# Reading an interface round by round: a three-helix minibinder on a DinB family protein

The target was a DinB family protein from Bacillales, and the binder was a 73-residue minibinder.

Target sequence: MEKLEYEWVKQTRQILLDQCKELNEDDFTKEFEFGFQSIRDSLVHVAGCYHAWLGSFVLSETSSPLLTKEVLNTMQVDDIKRYFEQADRYVEKVFEQFTDKFDESIEKELAWRANSGLIRKTPRQLLVHSITHESHHKGQIVAMLRLLGHTPKNTDILGLSAKELTK

Starting binder sequence: SKEELRARLFAELDKIMEEENAKAEAAGRSDLDFVQAKKILYKAAERWARQGVDPKFARLAVEDFLRQLFGPQ

The binder's helices 2 and 3 and its C-terminal loop faced the target. On the target, the site began with a loop, E31 to Q37, that mixes acids with phenylalanines. Beside it lay D41, H45, C49 and W53 on one helix and K69, E70 and L72 on another. W112 and R113 came from a further loop, and H129, H133 and H137 from a last helix.

In the starting pose, the binder's K38 paired with the target's E31, and its D14 with R113. R67 paired with D41 but sat near K69, a like charge. P72 lay among A52, W53 and W112. Every structure, and every change in binding, was a model's estimate of the interface; nothing here was measured.

Each round is compared with the parent, meaning the best design so far.

## The charged edges of helices 2 and 3

Round 1 combined three substitutions. The D14M, K38E, Q68R variant showed much reduced predicted binding to the target, so the parent stayed. D14 and K38 had made salt bridges with R113 and E31, while Q68 had only grazed L66, W112 and R113. The model could not place the variant reliably, so there are no new contacts to read. One plausible cost is K38E, which set an acid against the target's acidic E31, but the three changes were not separated.

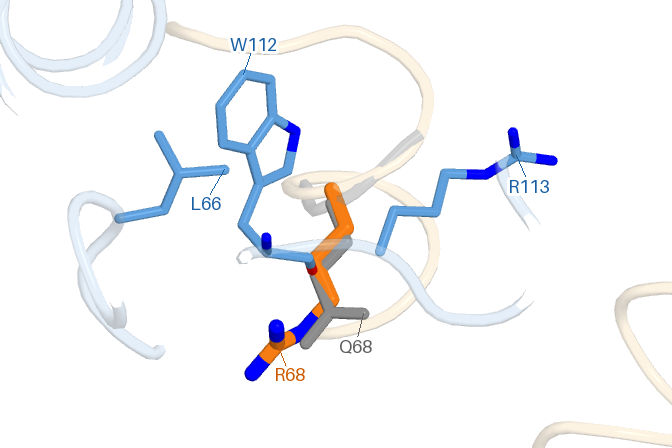
Close-up of Q68R near the target's L66, W112 and R113, with the variant laid onto the earlier pose; the old side chain is gray, the new one orange and the target's residues blue. These views use one predicted model apiece and draw its polar contacts as dashes; the discussion ignores those that don't recur across predictions.

Round 2 changed one residue on helix 3. Predicted binding of the target by this binder after K56R remained comparable, and the parent was kept. K56 had no steady partner on the target; R56 formed a salt bridge with E70. Both side chains carry a positive charge, so the substitution probably changed little that mattered.

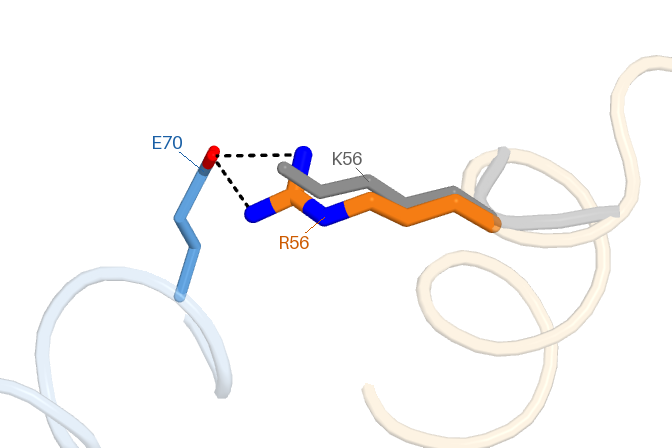
Close-up of K56R beside the target's E70.

Round 3 touched both helices. Here V35L, R67Y and L69Q together were predicted to raise binding, and the triple variant became the new parent. L35 still only skimmed the E33–G35 stretch. R67 had bonded to Q37 and D41; Y67 kept a hydrogen bond to D41 and lay against F36. Q69 now rested on R113, which L69 had merely brushed. The binder's K38 lost its salt bridge with E31, so the gain was not free. A polar glutamine may suit charged R113 better than leucine did, though the credit is shared.

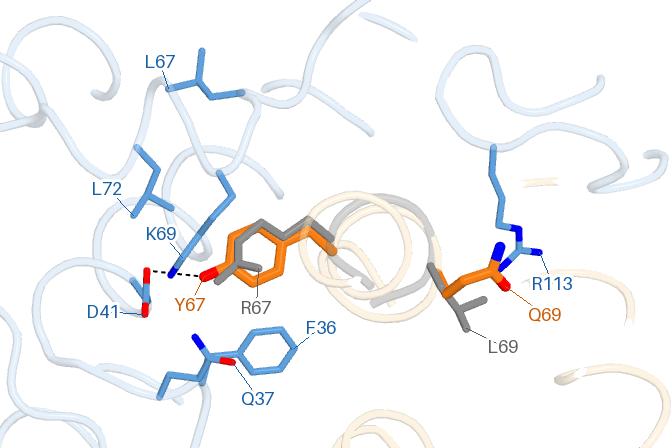
Close-up of R67Y and L69Q with the target's F36, Q37, D41, L67, K69, L72 and R113.

## Where helix 3 runs into the C-terminal loop

Round 4 brought four substitutions. Now, when it came to Y42K, E63D, F70L and G71D, predicted binding to the target got far worse, and the parent stayed. The pose shifted. D63 still touched K69, but K42 and L70 lost the light contacts of Y42 with Q37 and of F70 with F36 and H45. G71's backbone had bonded to H45 and H133; D71 only skimmed R113. Contacts from L60 and D64 to the K69 region also went. The new charge at 71 may have fitted poorly, but the group hides its share.

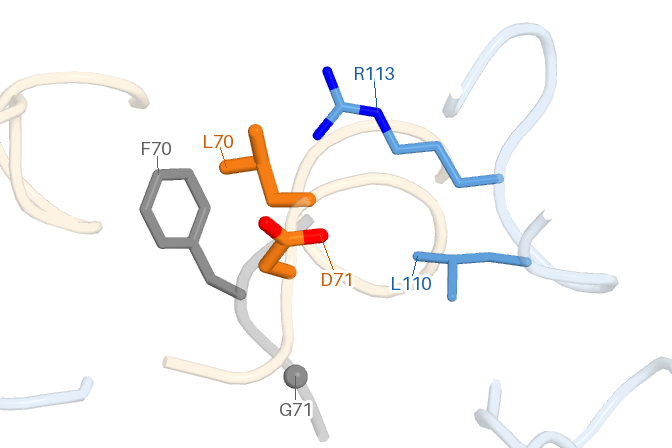
Close-up of G71D and F70L near the target's L110 and R113, with the old binder laid onto the new pose.

Round 5 put a different residue at the same loop position. Variant G71I behaved as a binder equivalent to the parent, by the model's estimate, and was not carried forward. I71 settled against C49, W53, L66 and W112, a largely hydrophobic patch. In exchange, the backbone bonds from 71 to H45 and H133 disappeared, and P72 lost its contacts with A52 and W53. The new hydrophobic contact and those losses probably offset each other.

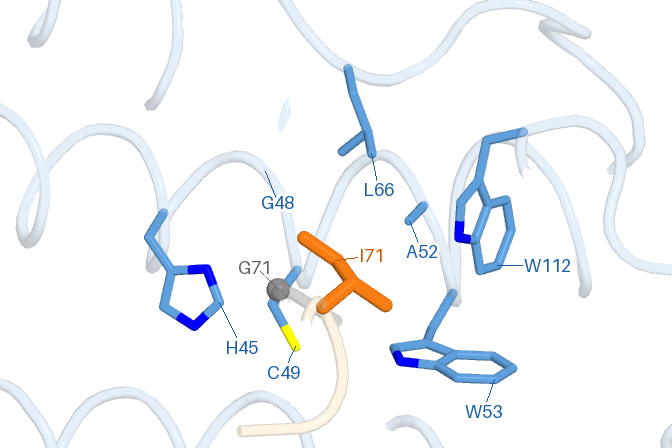
Close-up of G71I with the target's H45, G48, C49, A52, W53, L66 and W112.

Round 6 spread four changes over helices 2 and 3. The L35G, D64E, Q69Y, F70Y variant showed much reduced predicted binding to the target, and the parent stayed. In the parent, D64 touched T68 and bonded to K69's backbone, Q69 lay on R113, and L35 and F70 made light contacts. No trustworthy pose emerged for the variant. Glycine at 35 removed a side chain and probably loosened the helix, but nothing isolates that effect.

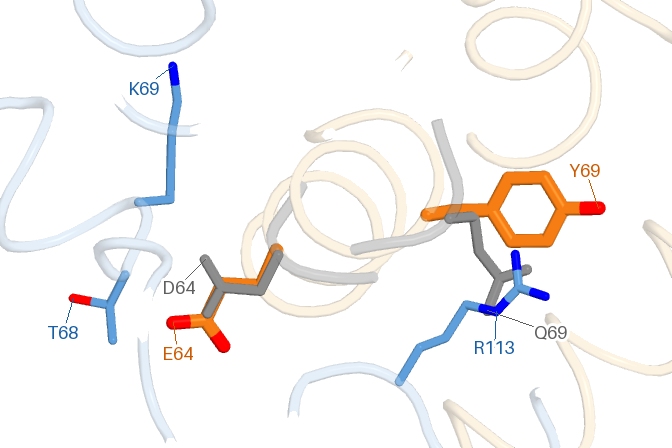
Close-up of D64E and Q69Y near the target's T68, K69 and R113.

## Helix 2 against the F36 loop

Round 7 was a single change, adding a hydroxyl to a ring. Predicted binding of the target by this binder after F34Y improved, and F34Y joined the parent. The binder's residue 34 rested on the target's F36 before and after. The new contacts were at its neighbors: L35 reached the target's F34 and Q37, and Y67 bonded to K69. Tyrosine kept the aromatic face while adding a polar group, which may suit a loop with both F36 and Q37.

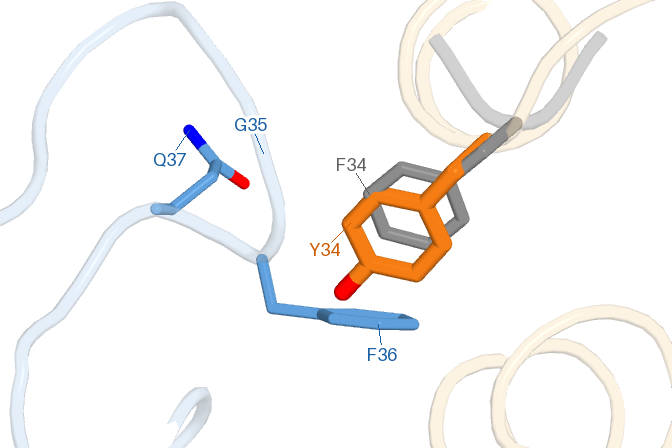
Close-up of F34Y with the target's G35, F36 and Q37.

## The C-terminal loop between W53 and R113

Round 8 paired a change at the far end of helix 1 with one in the loop. Here E3P and P72D together were predicted to lower binding sharply, and the parent stayed. Residue 3 touched nothing on the target in either version. P72 had lain against A52, W53, L66 and W112. D72 kept the backbone bonds to W53 and H129 and gained a salt bridge with R113, but lost A52 and L66. Swapping a hydrophobic side chain for a charged one probably cost more there than the salt bridge returned.

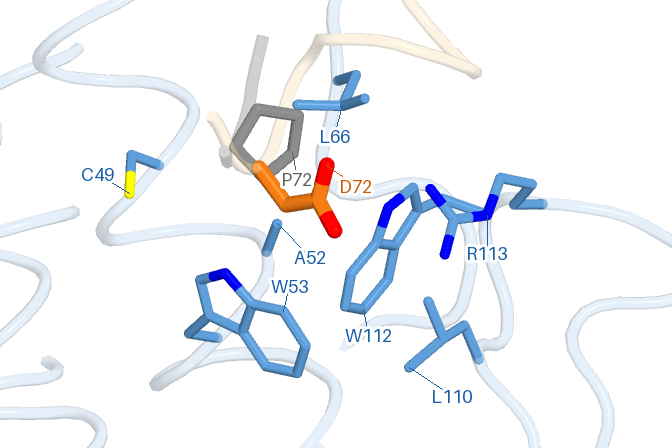
Close-up of P72D with the target's C49, A52, W53, L66, L110, W112 and R113.

Round 9 revisited three positions. Now, when it came to K56R, Y67R and G71I, predicted binding to the target got worse, and the parent was kept. R56 again paired with E70, and I71 again covered C49, L66 and W112. Y67, however, had touched F36, H45, K69 and L72 and bonded to D41 and K69; R67 kept only L72 and sat near K69. That like-charge approach is a reasonable suspect, though not an isolated one.

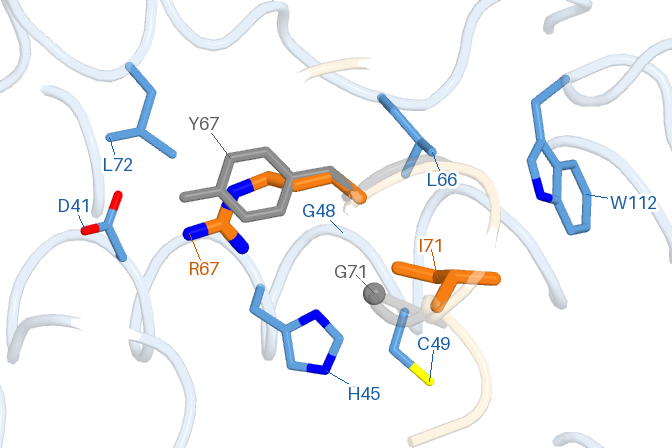
Close-up of Y67R and G71I with the target's D41, H45, G48, C49, L66, L72 and W112.

Round 10 made four substitutions. Variant W48F, Y67R, Q69E, F70L behaved as a badly compromised binder in the prediction, and the parent stayed. Residue 48 had no steady contact in either form. E69 gained a salt bridge with R113, yet R67 lost its bonds to D41 and K69, and L70 lost F70's contact with F36. The opposite charge at 69 evidently did not make up for the rest, and the contacts cannot apportion the blame.

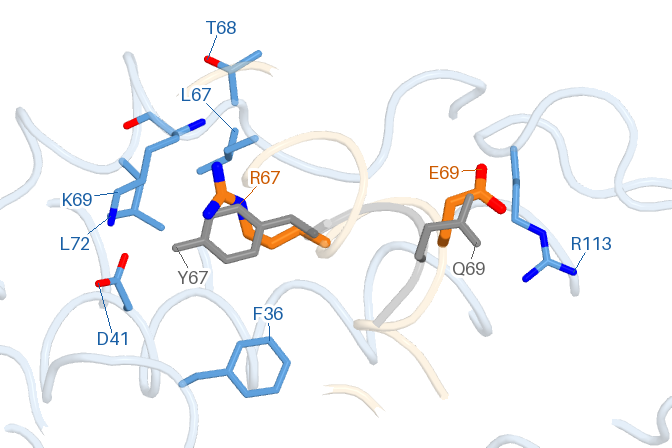
Close-up of Y67R and Q69E with the target's F36, D41, L67, T68, K69, L72 and R113.

Round 11 returned to positions 35 and 72. The L35V, P72D variant showed much reduced predicted binding to the target, and the parent stayed. V35 held on to the target's F34 and Q37 but let go of E33. D72 paired with R113 and touched W53, while the backbone bonds to W53 and H129 were lost. New salt bridges from K38 to E31 and K39 to E33 did not compensate. As in round 8, lost hydrophobic cover around residue 72 is the likelier cost.

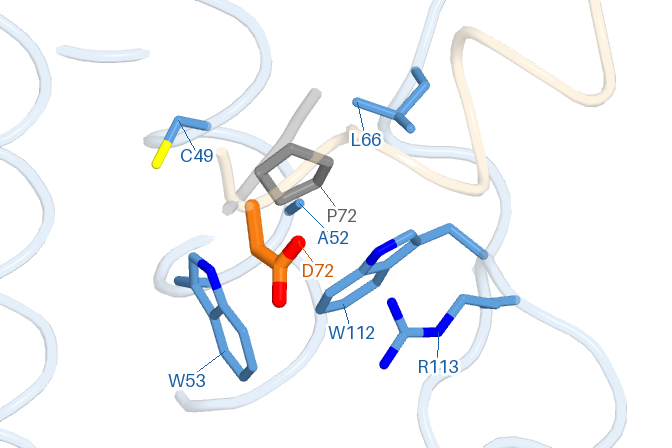
Close-up of P72D with the target's C49, A52, W53, L66, W112 and R113.

Round 12 joined four changes, all at positions seen before. Predicted binding of the target by this binder after Y67R, F70L, G71I and P72D improved, and this became the new parent. R67 touched only L72, with no like-charge clash listed, and L70 made light contact with F36 and H45. I71 covered G48, C49, L66 and W112 and kept the backbone bond to H133. D72's side chain now bonded to W53 and H129. Perhaps I71 supplied the hydrophobic cover that D72 lacked in earlier rounds, but the four arrived together.

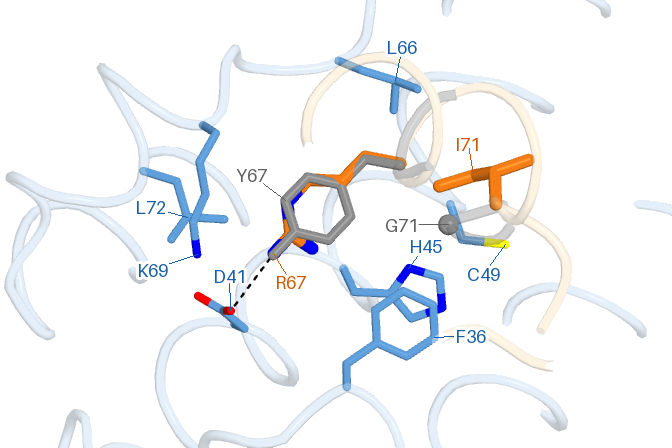
Close-up of Y67R and G71I with the target's F36, D41, H45, C49, L66, K69 and L72.

## Helix 3 beside K69, and its neighbors

Round 13 changed three acidic residues. Here D14W, E63W and D64E together were predicted to lower binding sharply, and the parent stayed. W14 lost D14's faint contact with A114 and N115. W63 spread over T68, K69 and L72, but E64 lost both T68 and the bond to K69's backbone. Removing the negative charge at 63, next to basic K69, may have hurt; the effect of E64 cannot be separated from it.

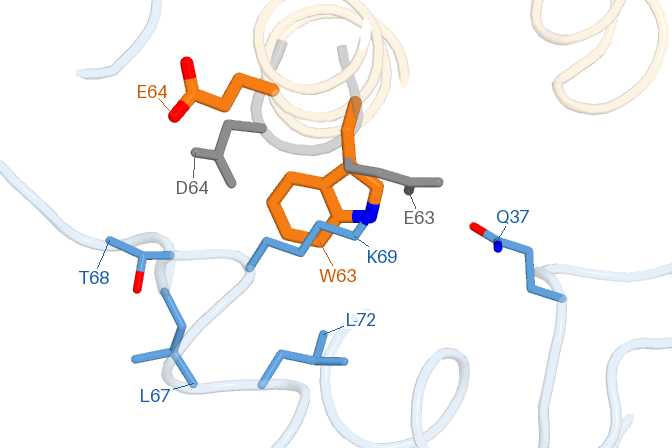
Close-up of E63W and D64E with the target's Q37, L67, T68, K69 and L72.

Round 14 changed four residues along helix 3 and into the loop. Now, when it came to L60F, Q69H, L70F and I71N, predicted binding to the target got far worse, and the parent stayed. F60 and F70 touched the same residues as the leucines before them. H69 stayed on R113 but lost a backbone bond. N71 bonded to W53 yet gave up G48, C49 and L66. Polar asparagine was probably a poor replacement for isoleucine on that hydrophobic patch.

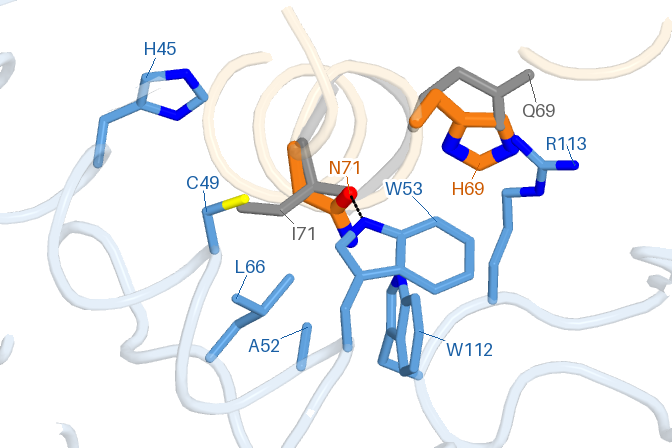
Close-up of I71N and Q69H with the target's H45, C49, A52, W53, L66, W112 and R113.

Round 15 made one change on each of two helices. Variant Y34V, L60M behaved as a compromised binder in the prediction, and the parent stayed. M60 kept L60's contacts with K69 and E70. V34 still met F36 but lost Q37, and K38 lost its hydrogen bond to Q37 as well. Valine has neither the ring nor the hydroxyl of tyrosine, which fits the loss, though L60M came along with it.

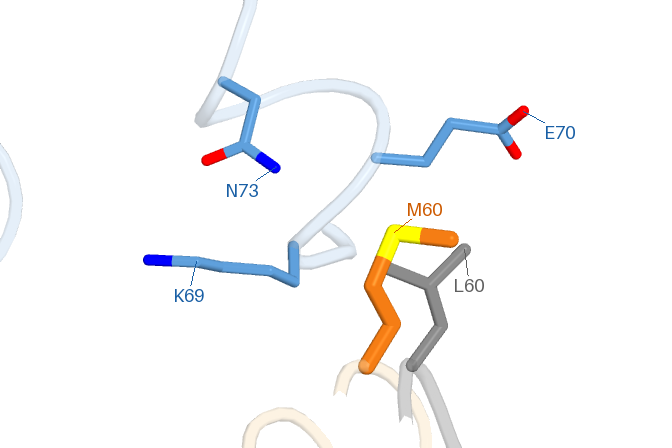
Close-up of L60M with the target's K69, E70 and N73.

Round 16 made four changes. The Y34T, D64E, R67Y, Q73Y variant showed much reduced predicted binding to the target, and the parent stayed. The pose shifted. T34 only skimmed F36. E64 kept D64's contacts this time, and Y67 regained a bond to D41. Y73 moved onto H45, G48, C49 and L66, giving up the backbone bonds to H133 and H137, while I71 turned up against F36. The bulky Y73 may have crowded I71 on their shared patch.

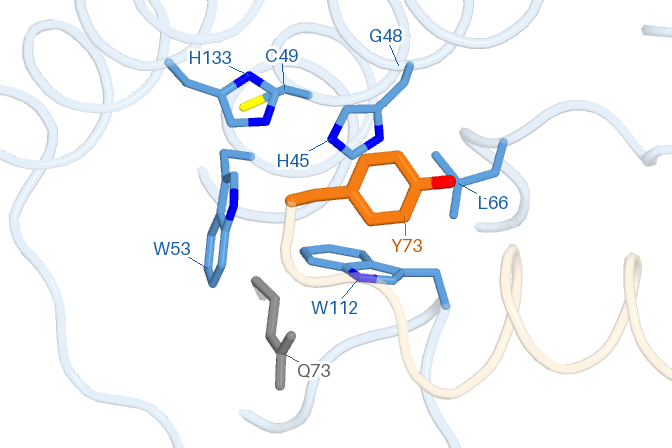
Close-up of Q73Y with the target's H45, G48, C49, W53, L66, W112 and H133, with the old binder laid onto the new pose.

## Helix 2 and the C-terminal residues

Round 17 paired a helix 1 position with residue 35. Predicted binding of the target by this binder after A26R and L35V improved, and the pair joined the parent. Residue 26 had no steady contact before or after. V35 kept E33 and Q37 and added the target's F34, while E63 formed a salt bridge with K69 but came near D41, a like charge. The smaller valine may simply have fitted better, but these contacts do not fully explain the gain.

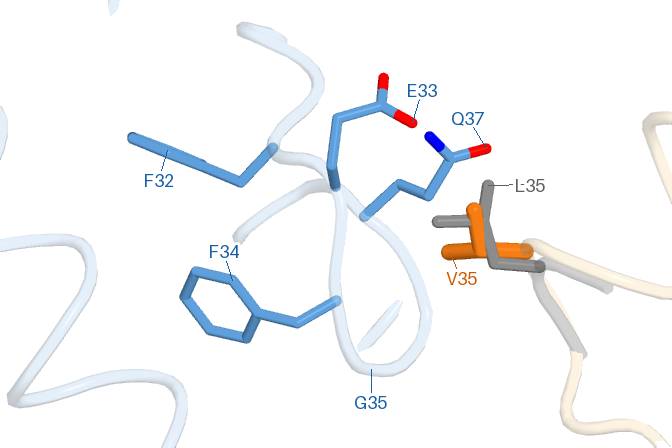
Close-up of L35V with the target's F32, E33, F34, G35 and Q37.

Round 18 was a single substitution at the end of helix 3. Here L70F was predicted to lower binding, and the parent stayed. Both side chains touched F36 and H45 only lightly. The difference appeared next door, where D72 lost its hydrogen bond to H129. The larger phenylalanine may have pushed the neighboring loop out of place.

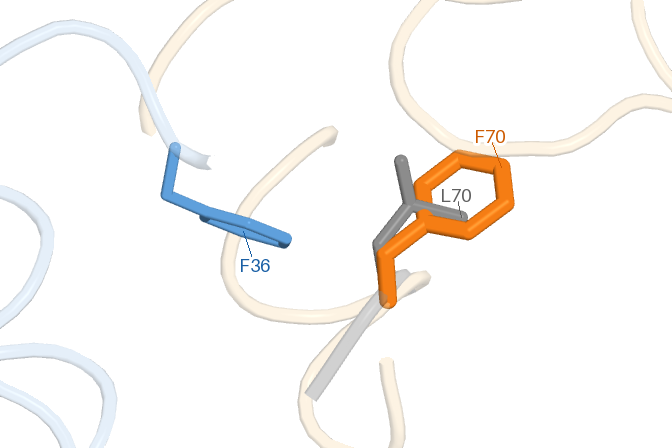
Close-up of L70F beside the target's F36.

Round 19 changed three residues. Now, when it came to V35H, D72Y and Q73I, predicted binding to the target got far worse, and the parent stayed. H35 bonded to G35's backbone but lost the target's F34 and Q37. Y72 had no steady contact, where D72 had bonded to W53 and H129. I73 moved onto L66 and W112, and its backbone bonded to W53 and H129 instead of H133 and H137. Losing the small acid at 72 is a likely cost, though not an isolated one.

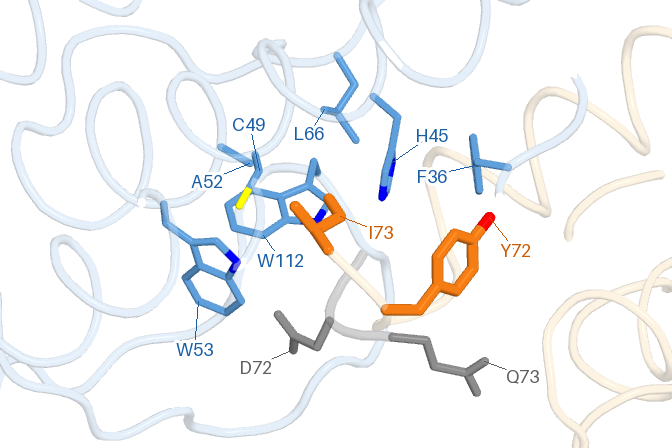
Close-up of Q73I and D72Y with the target's F36, H45, C49, A52, W53, L66 and W112, with the old binder laid onto the new pose.

The round 17 design was therefore the overall best, with predicted binding far better than the start. Positions 35 and 67 had returned to their original V and R, leaving A26R, F34Y, L69Q, F70L, G71I and P72D as the net changes.

Final binder sequence: SKEELRARLFAELDKIMEEENAKAERAGRSDLDYVQAKKILYKAAERWARQGVDPKFARLAVEDFLRQQLIDQ

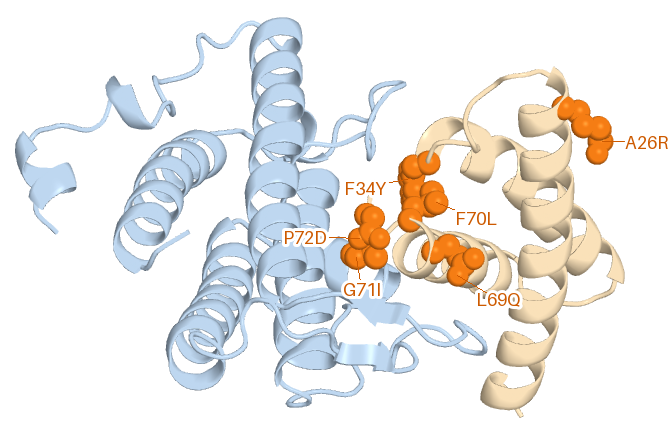
The whole final complex, with the target pale blue, the binder pale orange and the side chains that differ from the start shown as orange spheres.

## What this target wants from a binder

The predictions favored a helix 2 that meets the E31–Q37 loop with an aromatic, a small hydrophobic and two basic residues. Tyrosine at 34 has the clearest support, since F34Y gained on its own; valine and threonine there appeared only in losing groups. At 35, valine or leucine served, depending on the surroundings, while glycine and histidine appeared only in large losses. Lysines at 38 and 39 sat well opposite E31 and E33, and the one acid placed at 38 came in a failed group.

On helix 3, leucine at 60 and acids at 63 and 64 lined up with the K69 region. Their replacements all came in losing groups, so keeping them is a cautious choice rather than a demonstrated need. Glutamine at 69 suited R113; tyrosine, glutamate and histidine there came only with large losses. Position 67 took arginine or tyrosine according to context. Leucine at 70 was favored over phenylalanine in the late parent, by a direct test.

The loop worked as a unit. Isoleucine at 71 covered the patch around C49 and L66. It was neutral alone in an early parent, while aspartate and asparagine there accompanied large losses. Aspartate at 72 did well only alongside I71, bonding to W53 and H129; without it, both variants fell far. Glutamine at 73, held by backbone bonds to H133 and H137, is best left alone, since bulkier residues there came with large losses.

What the predictions favor avoiding, then, is a polar residue at 71, a bulky one at 72 or 73, and an acid facing the acidic loop. An added salt bridge was no guarantee either: those gained with E70 or R113 never lifted the predicted binding by themselves.